# Reshaping an antibody interface on a heavy-metal-associated domain

A cysteine at the end of a loop, paired with another in the adjoining helix, was the landmark of this site. The target was a heavy-metal-associated domain-containing protein from Acidobacteriota, and the binder was an antibody Fv. All structures and mutational effects were computed, and none was measured in the laboratory.

Target sequence: MRENVVTRLIAPEVVCDGCVNSIKKALSNIKGISKIDVEIQTKTVTIEHSPEITKGQISKALEEIGYSTQ

Starting heavy and light chains: VH: EVQLVESGGGLVKPGGSLKLSCAASGFTFSDYEMSWVRQTPEKRLEWVAMISKDGSQKYYPDSVKGRFTISRDNAKNTLYLQMSSLRSEDTAMYYCARNNGMGYFDYWGQGTLVTVSS VL: DIQMTQSPASQSASLGESVTITCLASQTVFDDLAWYQQKPGKSPQLLIYAADKLADGVPSRFSGSGSGTKFSFKISSLQAEDFVSYYCQQYFPRRRTFGGGTKLEIK

Predicted complex (target, then binder):
Amino acid sequence: MRENVVTRLIAPEVVCDGCVNSIKKALSNIKGISKIDVEIQTKTVTIEHSPEITKGQISKALEEIGYSTQ
Amino acid sequence: EVQLVESGGGLVKPGGSLKLSCAASGFTFSDYEMSWVRQTPEKRLEWVAMISKDGSQKYYPDSVKGRFTISRDNAKNTLYLQMSSLRSEDTAMYYCARNNGMGYFDYWGQGTLVTVSS
Amino acid sequence: DIQMTQSPASQSASLGESVTITCLASQTVFDDLAWYQQKPGKSPQLLIYAADKLADGVPSRFSGSGSGTKFSFKISSLQAEDFVSYYCQQYFPRRRTFGGGTKLEIK
């Protein structure tokens, strides 16, 4: 049995509520993601996901819609 | 009712500067993200600036980044666009627009014309 | 950036007919698409948001549909005041982009 993992990324380009919406929509299409939180003040994207999802896959999905990650 | 009234447009030479204002009324200004959208003589619509509710977050397309600065004064219910290093391709009608929070513009002002010409 | 390809650029039609305008996005914008009407000498006005939801006060003869990359805007039973310009706009990524517009002309 695999426990979910929490990944945190900094996305400096998150500036608005529309940015939050776009990130949630893009990441929700990835099978294995269960929870997405986006905080504008800290530019932090927090993702709860199954272990087979990698940080690299999440970062790539964000970059494809225009959000660089750290 | 929601009103957005732009001012400050005019004729300016290339390389010049201009500051636009937008007076907002009929809604709680500080509850809304705001944008500037321009319409070129060819009738193309281009988004050019966005500012968060408290003014702390600003965003621009590459075409104007470094040349335009959006700002707001929530105490005066006023949105601003400082334009510098103006080019002929910046000639357009500039609209103040209220962002609904998701990225579409539910109210627009009447526009103020900026002409950049020698 | 997501390119929005709007077609046709112009369309002729008669009173009482229906017309359909199309916007294609270069990549998925999910349902984050708006339609605007612009009368000559006026600013754009929101008609539709979220691909298919009418803005307040917009007559029901206007409708929208689609998701992902392909979107349609339809006006049923054209009235004289409908012969103006229309624009789509995507708002999925942080960079909002507009279609090139469609001018609707009376035959």

Antibody residues are numbered sequentially along each chain and called heavy or light. Each variant was built on the best design so far, the reference, and compared with it.

## 1. Heavy Lys53 to Tyr, light Arg94 to Ala

Heavy Lys53 had no steady target contact. Light Arg94, in CDR-L3, packed against target Glu13 and Tyr67, formed a salt bridge with Glu13 and hydrogen-bonded to the Gly66 backbone. According to the prediction, the variant bound worse than the reference and was dropped. It could not be placed reliably on the target. Losing the arginine's contacts was a plausible cause, although the mutations were not separated.

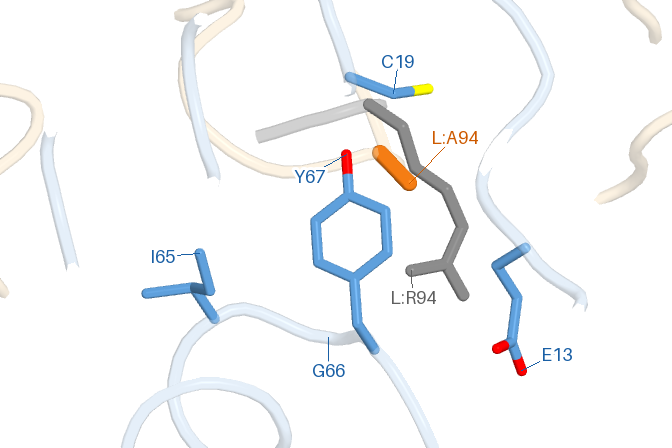
Light Arg94 to Ala near target Glu13, Gly66 and Tyr67, with the old side chain gray, the new one orange and target residues blue. In every panel, a dashed line is a polar contact in that particular model; the discussion ignores those that don't recur across predictions.

## 2. Light Pro93 to Tyr

Light Pro93 only grazed target Ser22 and Ile65. The modelled interface after this mutation was far more stable, and the variant became the reference. Tyrosine packed against Ile65, probably covering hydrophobic surface that proline could hardly reach. Its neighbours adjusted: light Arg94 gained contacts with target Cys19 and the Glu13 backbone, while light Phe92 left target Lys25 and Ala26.

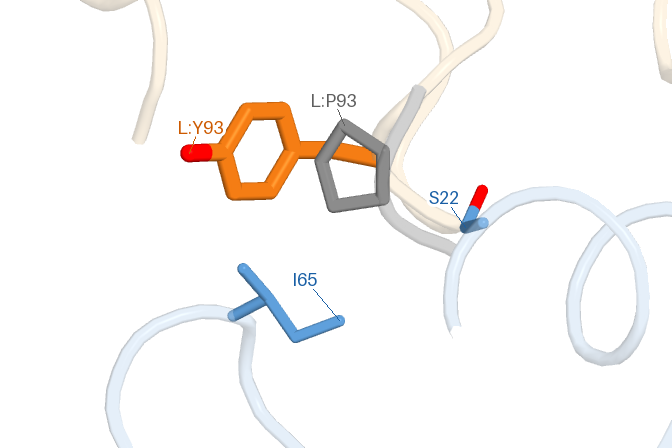
Light Pro93 to Tyr beside target Ser22 and Ile65.

## 3. Heavy Lys53 to Glu, light Asp32 to Gly

Heavy Lys53 now formed a salt bridge with target Asp17. Light Asp32 formed another with target Lys25 and hydrogen-bonded to Asn21. The model suggested that these mutations left affinity far lower, so neither was kept. The glutamate only brushed target Val15, the glycine made no steady contact, and the binder shifted position. Removing both salt bridges with little in return probably explained the loss.

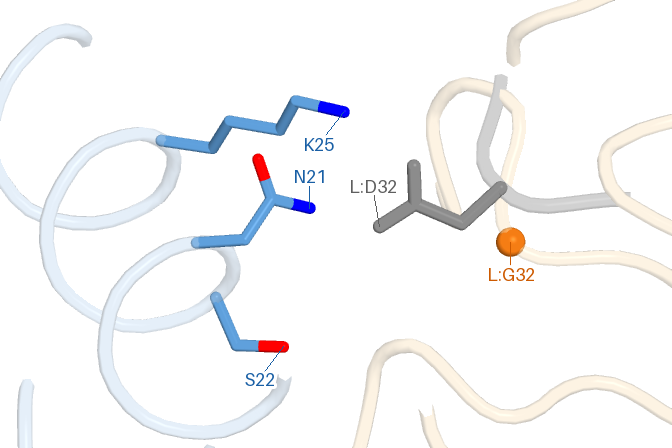
Light Asp32 to Gly near target Asn21, Ser22 and Lys25.

## 4. Heavy Met102 to Tyr

Heavy Met102, in CDR-H3, rested against target Asn21. With tyrosine there, binding held steady, per the model, and methionine stayed. The ring packed against the same asparagine, suggesting room for bulk but no reward for it.

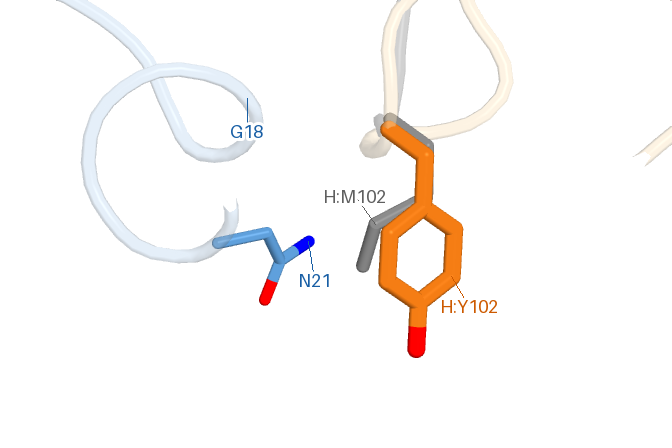
Heavy Met102 to Tyr beside target Gly18 and Asn21.

## 5. Light Phe92 to Met

Light Phe92 packed against target Ser22 and Ile65, and its backbone hydrogen-bonded to Ser22. Predicted binding by the methionine variant trailed that of the reference, which was retained. Methionine kept the Ser22 contacts but touched Ala26 instead of Ile65, and light Asp32 lost its hydrogen bond to target Asn21. A flexible chain apparently filled this space less well than a flat ring.

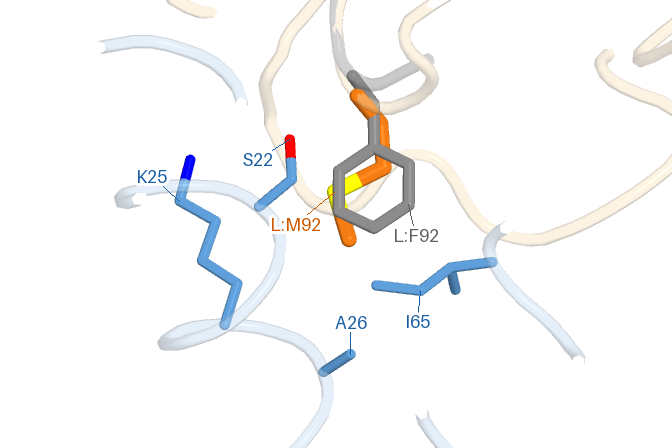
Light Phe92 to Met among target Ser22, Lys25, Ala26 and Ile65.

## 6. Heavy Gly101 to His, light Phe92 to His

Heavy Gly101 shared a backbone-to-backbone hydrogen bond with target Gly18, while light Phe92 lay against target Ser22 and Ile65. The computed binding outlook was strongly negative, and the pair was discarded. Heavy His101 traded the Gly18 bond for one to target Asp17. Light His92 held Ser22 but lost Ile65, perhaps being too small and polar for it. Either change could have been responsible.

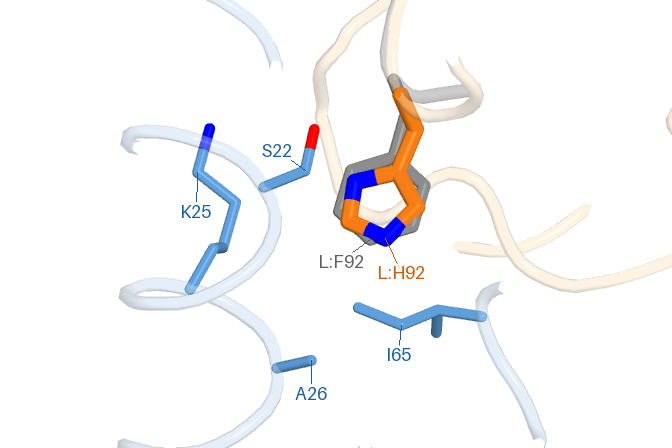
Light Phe92 to His among target Ser22, Lys25, Ala26 and Ile65.

## 7. Light Asp32 to Glu, light Arg94 to Leu

Light Asp32 engaged target Asn21 and Lys25. Light Arg94 hydrogen-bonded to the backbones of target Glu13 and Gly66 and packed against Glu13, Cys19 and Tyr67. The prediction had this variant binding far worse, leaving the reference unchanged. Glutamate reproduced the aspartate's contacts. Leucine touched target Glu13, Val15 and Cys19 but lost Tyr67 and both hydrogen bonds, which its side chain cannot form. That made it the likelier cause, though it was not tested alone.

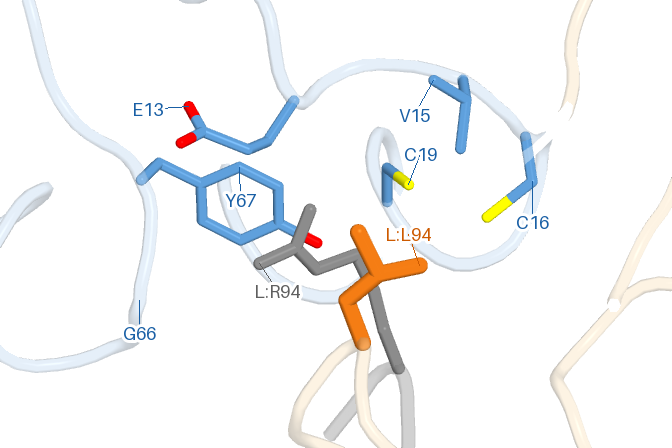
Light Arg94 to Leu near target Glu13, Val15, Cys19, Gly66 and Tyr67.

## 8. Light Phe92 to Val

Light Phe92 bridged target Ser22 and Ile65. The computed interface with valine was far less stable, and phenylalanine remained. No reliable binding orientation emerged, so there were no new contacts to inspect. A short, branched side chain probably could not span the two target helices.

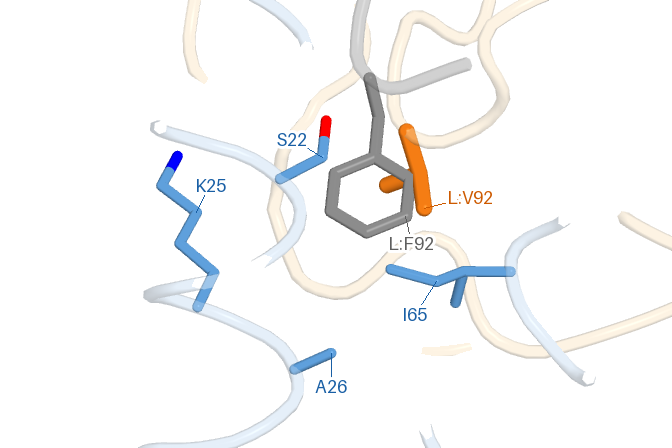
Light Phe92 to Val among target Ser22, Lys25, Ala26 and Ile65.

## 9. Heavy Glu33 to Leu, light Asp32 to Phe

Heavy Glu33 packed against target Cys16 and hydrogen-bonded to the Asp17 backbone, close to that residue's own negative charge. Light Asp32 still paired with target Asn21 and Lys25. The model indicated higher affinity, and both mutations were carried forward.

Leucine kept the Cys16 contact without the charge repulsion. Phenylalanine lay across target Asn21, Ser22 and Lys25. Packing also appeared at target Glu13, Val15 and Asp17, while the salt bridges from light Asp32 and heavy Lys53 disappeared. Better packing and relieved repulsion plausibly outweighed those losses, but neither mutation could be credited alone.

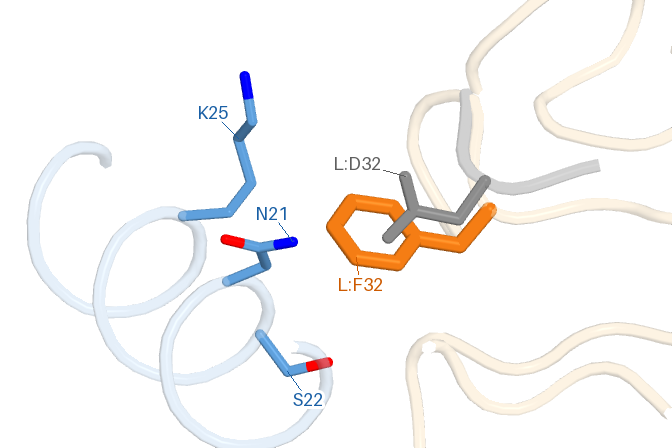
Light Asp32 to Phe beside target Asn21, Ser22 and Lys25.

## 10. Light Arg94 to His

In the new reference, light Arg94 formed a salt bridge with target Glu13, packed against Glu13, Gly66 and Tyr67, and hydrogen-bonded to the Ile65 and Gly66 backbones. With histidine, modelled binding dropped sharply, so arginine stayed. Histidine preserved the packing and the Ile65 bond and added one to the Glu13 backbone, but lost the salt bridge and the Gly66 bond. This single mutation suggested that arginine's reach and charged tip mattered beyond filling space.

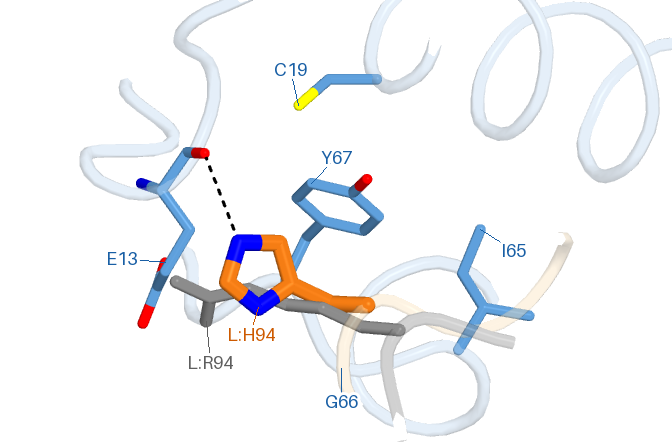
Light Arg94 to His near target Glu13, Ile65, Gly66 and Tyr67.

## 11. Heavy Gly101 to Ala, light Phe32 to Tyr

Heavy Gly101 bonded to the target Gly18 backbone, and light Phe32 covered target Asn21, Ser22 and Lys25. Predicted binding fell short of the reference, and both mutations were dropped. Alanine preserved the backbone bond. Tyrosine packed against Asn21 and hydrogen-bonded to its backbone but left Ser22 and Lys25. The new bond may not have repaid the lost packing, although a cost from alanine could not be excluded.

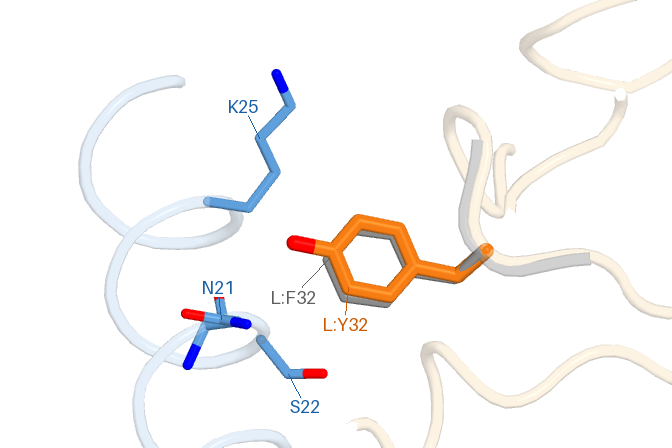
Light Phe32 to Tyr beside target Asn21, Ser22 and Lys25.

## 12. Light Tyr91 to Arg

Light Tyr91 made only glancing contact with target Ser22. The modelled outlook for binding with arginine was strongly negative, and tyrosine was kept. Arginine packed against target Gly18, several heavy-chain contacts appeared, and heavy Met102 left target Asp17. These changes did not explain so large a loss. The tyrosine may have supported the surrounding antibody loops.

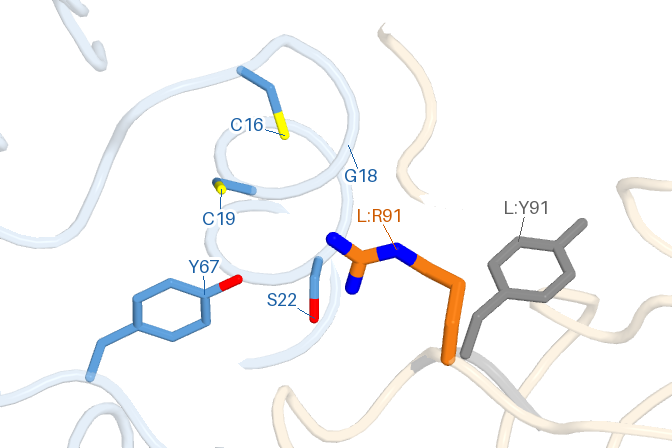
Light Tyr91 to Arg near target Gly18, Cys19 and Ser22.

## 13. Heavy Gln57 to Val

Heavy Gln57, in CDR-H2, packed against target Glu13 and Val15 and hydrogen-bonded to the Pro12 backbone. According to the prediction, the valine variant bound better, and it became the reference. Valine gave up the hydrogen bond but kept both packing contacts. A compact, nonpolar side chain probably suited Val15 and had less flexibility to lose on binding.

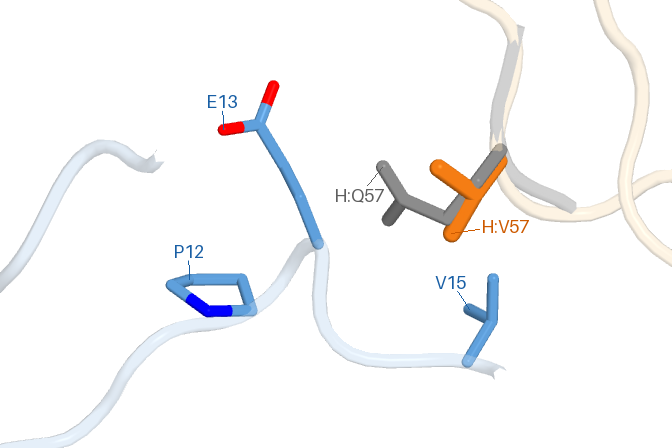
Heavy Gln57 to Val beside target Pro12, Glu13 and Val15.

## 14. Heavy Asn100 to Ser

Heavy Asn100 had no consistent contact with the target. The modelled interface with serine was about as stable as before, and asparagine stayed. Serine made no steady contact either, which fitted the neutral result.

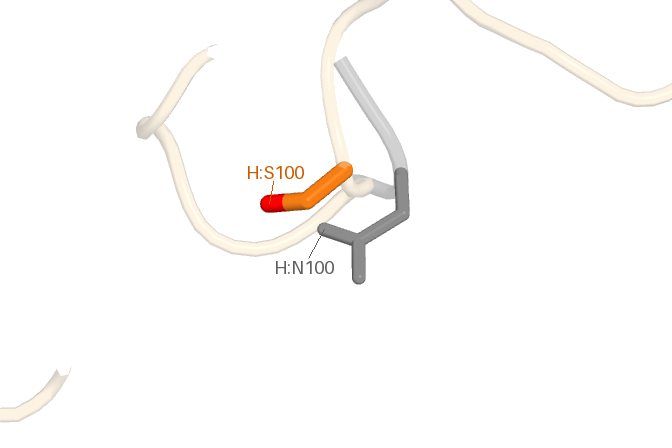
Heavy Asn100 to Ser, with no target residue close enough to be drawn.

## 15. Heavy Asn99 to Asp, light Arg96 to Lys

Neither heavy Asn99 nor light Arg96 touched the target steadily. The model suggested that the mutations raised affinity, and both were adopted. The new residues also lacked steady target contacts, so the interface offered no direct explanation. An effect on loop shape or electrostatics was possible.

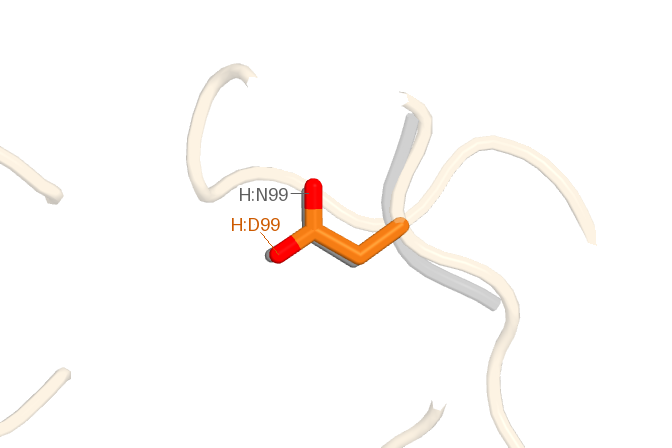
Heavy Asn99 to Asp, with no target residue near enough to show.

## 16. Light Phe92 to Tyr

Light Phe92 now packed against target Ser22, Lys25, Ala26 and Ile65, retaining its backbone bond to Ser22. With tyrosine, computed binding held level, and the reference stood. Tyrosine kept every contact except Lys25. The shared six-membered ring apparently supplied what methionine, histidine and valine had not.

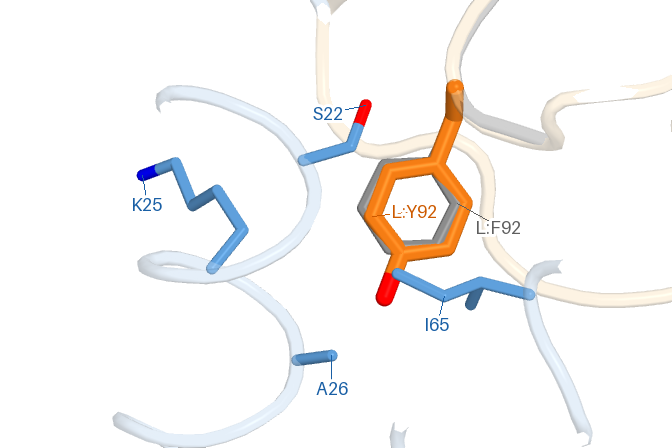
Light Phe92 to Tyr among target Ser22, Lys25, Ala26 and Ile65.

## 17. Light Tyr93 to Phe

Light Tyr93 lay against target Glu64 and Ile65. Predicted binding by the phenylalanine variant resembled that of the reference, so tyrosine was retained. Both contacts persisted, although heavy Val57 lost touch with target Glu13. The ring seemed to matter more than the hydroxyl.

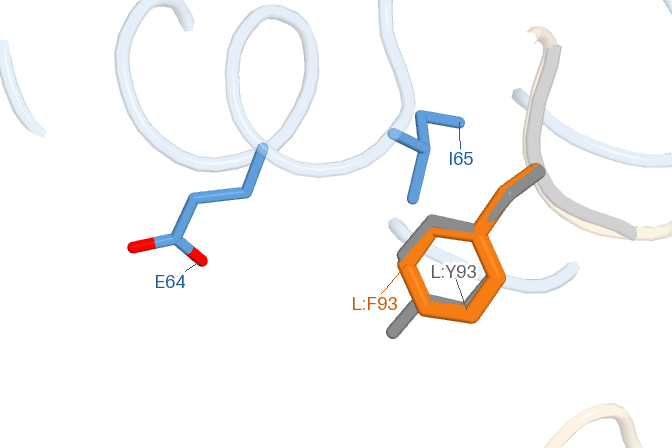
Light Tyr93 to Phe beside target Glu64 and Ile65.

## The resulting design and what the target favored

Variant 15 was the best overall, with a confidently modelled interface and far better predicted binding than the start. It carried heavy Leu33, Val57 and Asp99, and light Phe32, Tyr93 and Lys96.

Final sequences: VH: EVQLVESGGGLVKPGGSLKLSCAASGFTFSDYLMSWVRQTPEKRLEWVAMISKDGSVKYYPDSVKGRFTISRDNAKNTLYLQMSSLRSEDTAMYYCARDNGMGYFDYWGQGTLVTVSS VL: DIQMTQSPASQSASLGESVTITCLASQTVFDFLAWYQQKPGKSPQLLIYAADKLADGVPSRFSGSGSGTKFSFKISSLQAEDFVSYYCQQYFYRRKTFGGGTKLEIK

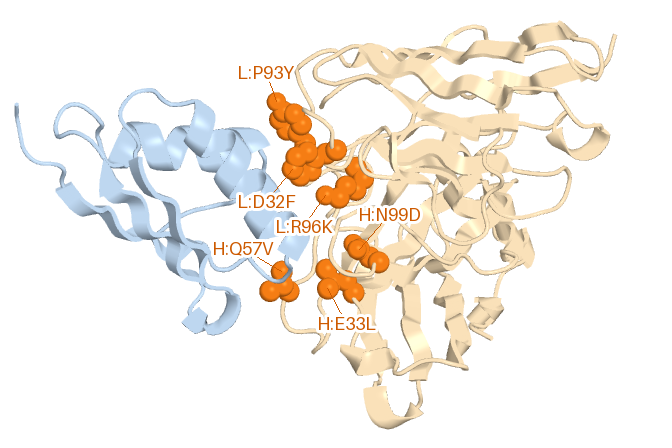
The final complex, with the target pale blue, the binder pale orange and side chains that differ from the start as orange spheres.

The predictions favored an interface centred on CDR-L3. Light 92 needed phenylalanine or tyrosine between target Ser22 and Ile65, and light 93 did well with either ring against target Glu64 and Ile65. Light 94 favored arginine, reaching target Glu13 and the Gly66 backbone.

Around this core, the predictions favored nonpolar packing: heavy Val57 on target Val15 and, as a jointly tested pair, heavy Leu33 on target Cys16 with light Phe32 across target Asn21, Ser22 and Lys25. Heavy Gly101 supplied a backbone bond to target Gly18, and both variants replacing it fared worse, though each carried another mutation. Heavy Asp99 and light Lys96 were favored together for unclear reasons.

The predictions argued against smaller or nonaromatic residues at light 92, replacing light Arg94, and arginine at light 91. They also cautioned against giving up salt bridges without gaining packing in return, and possibly against acidic side chains near target Asp17.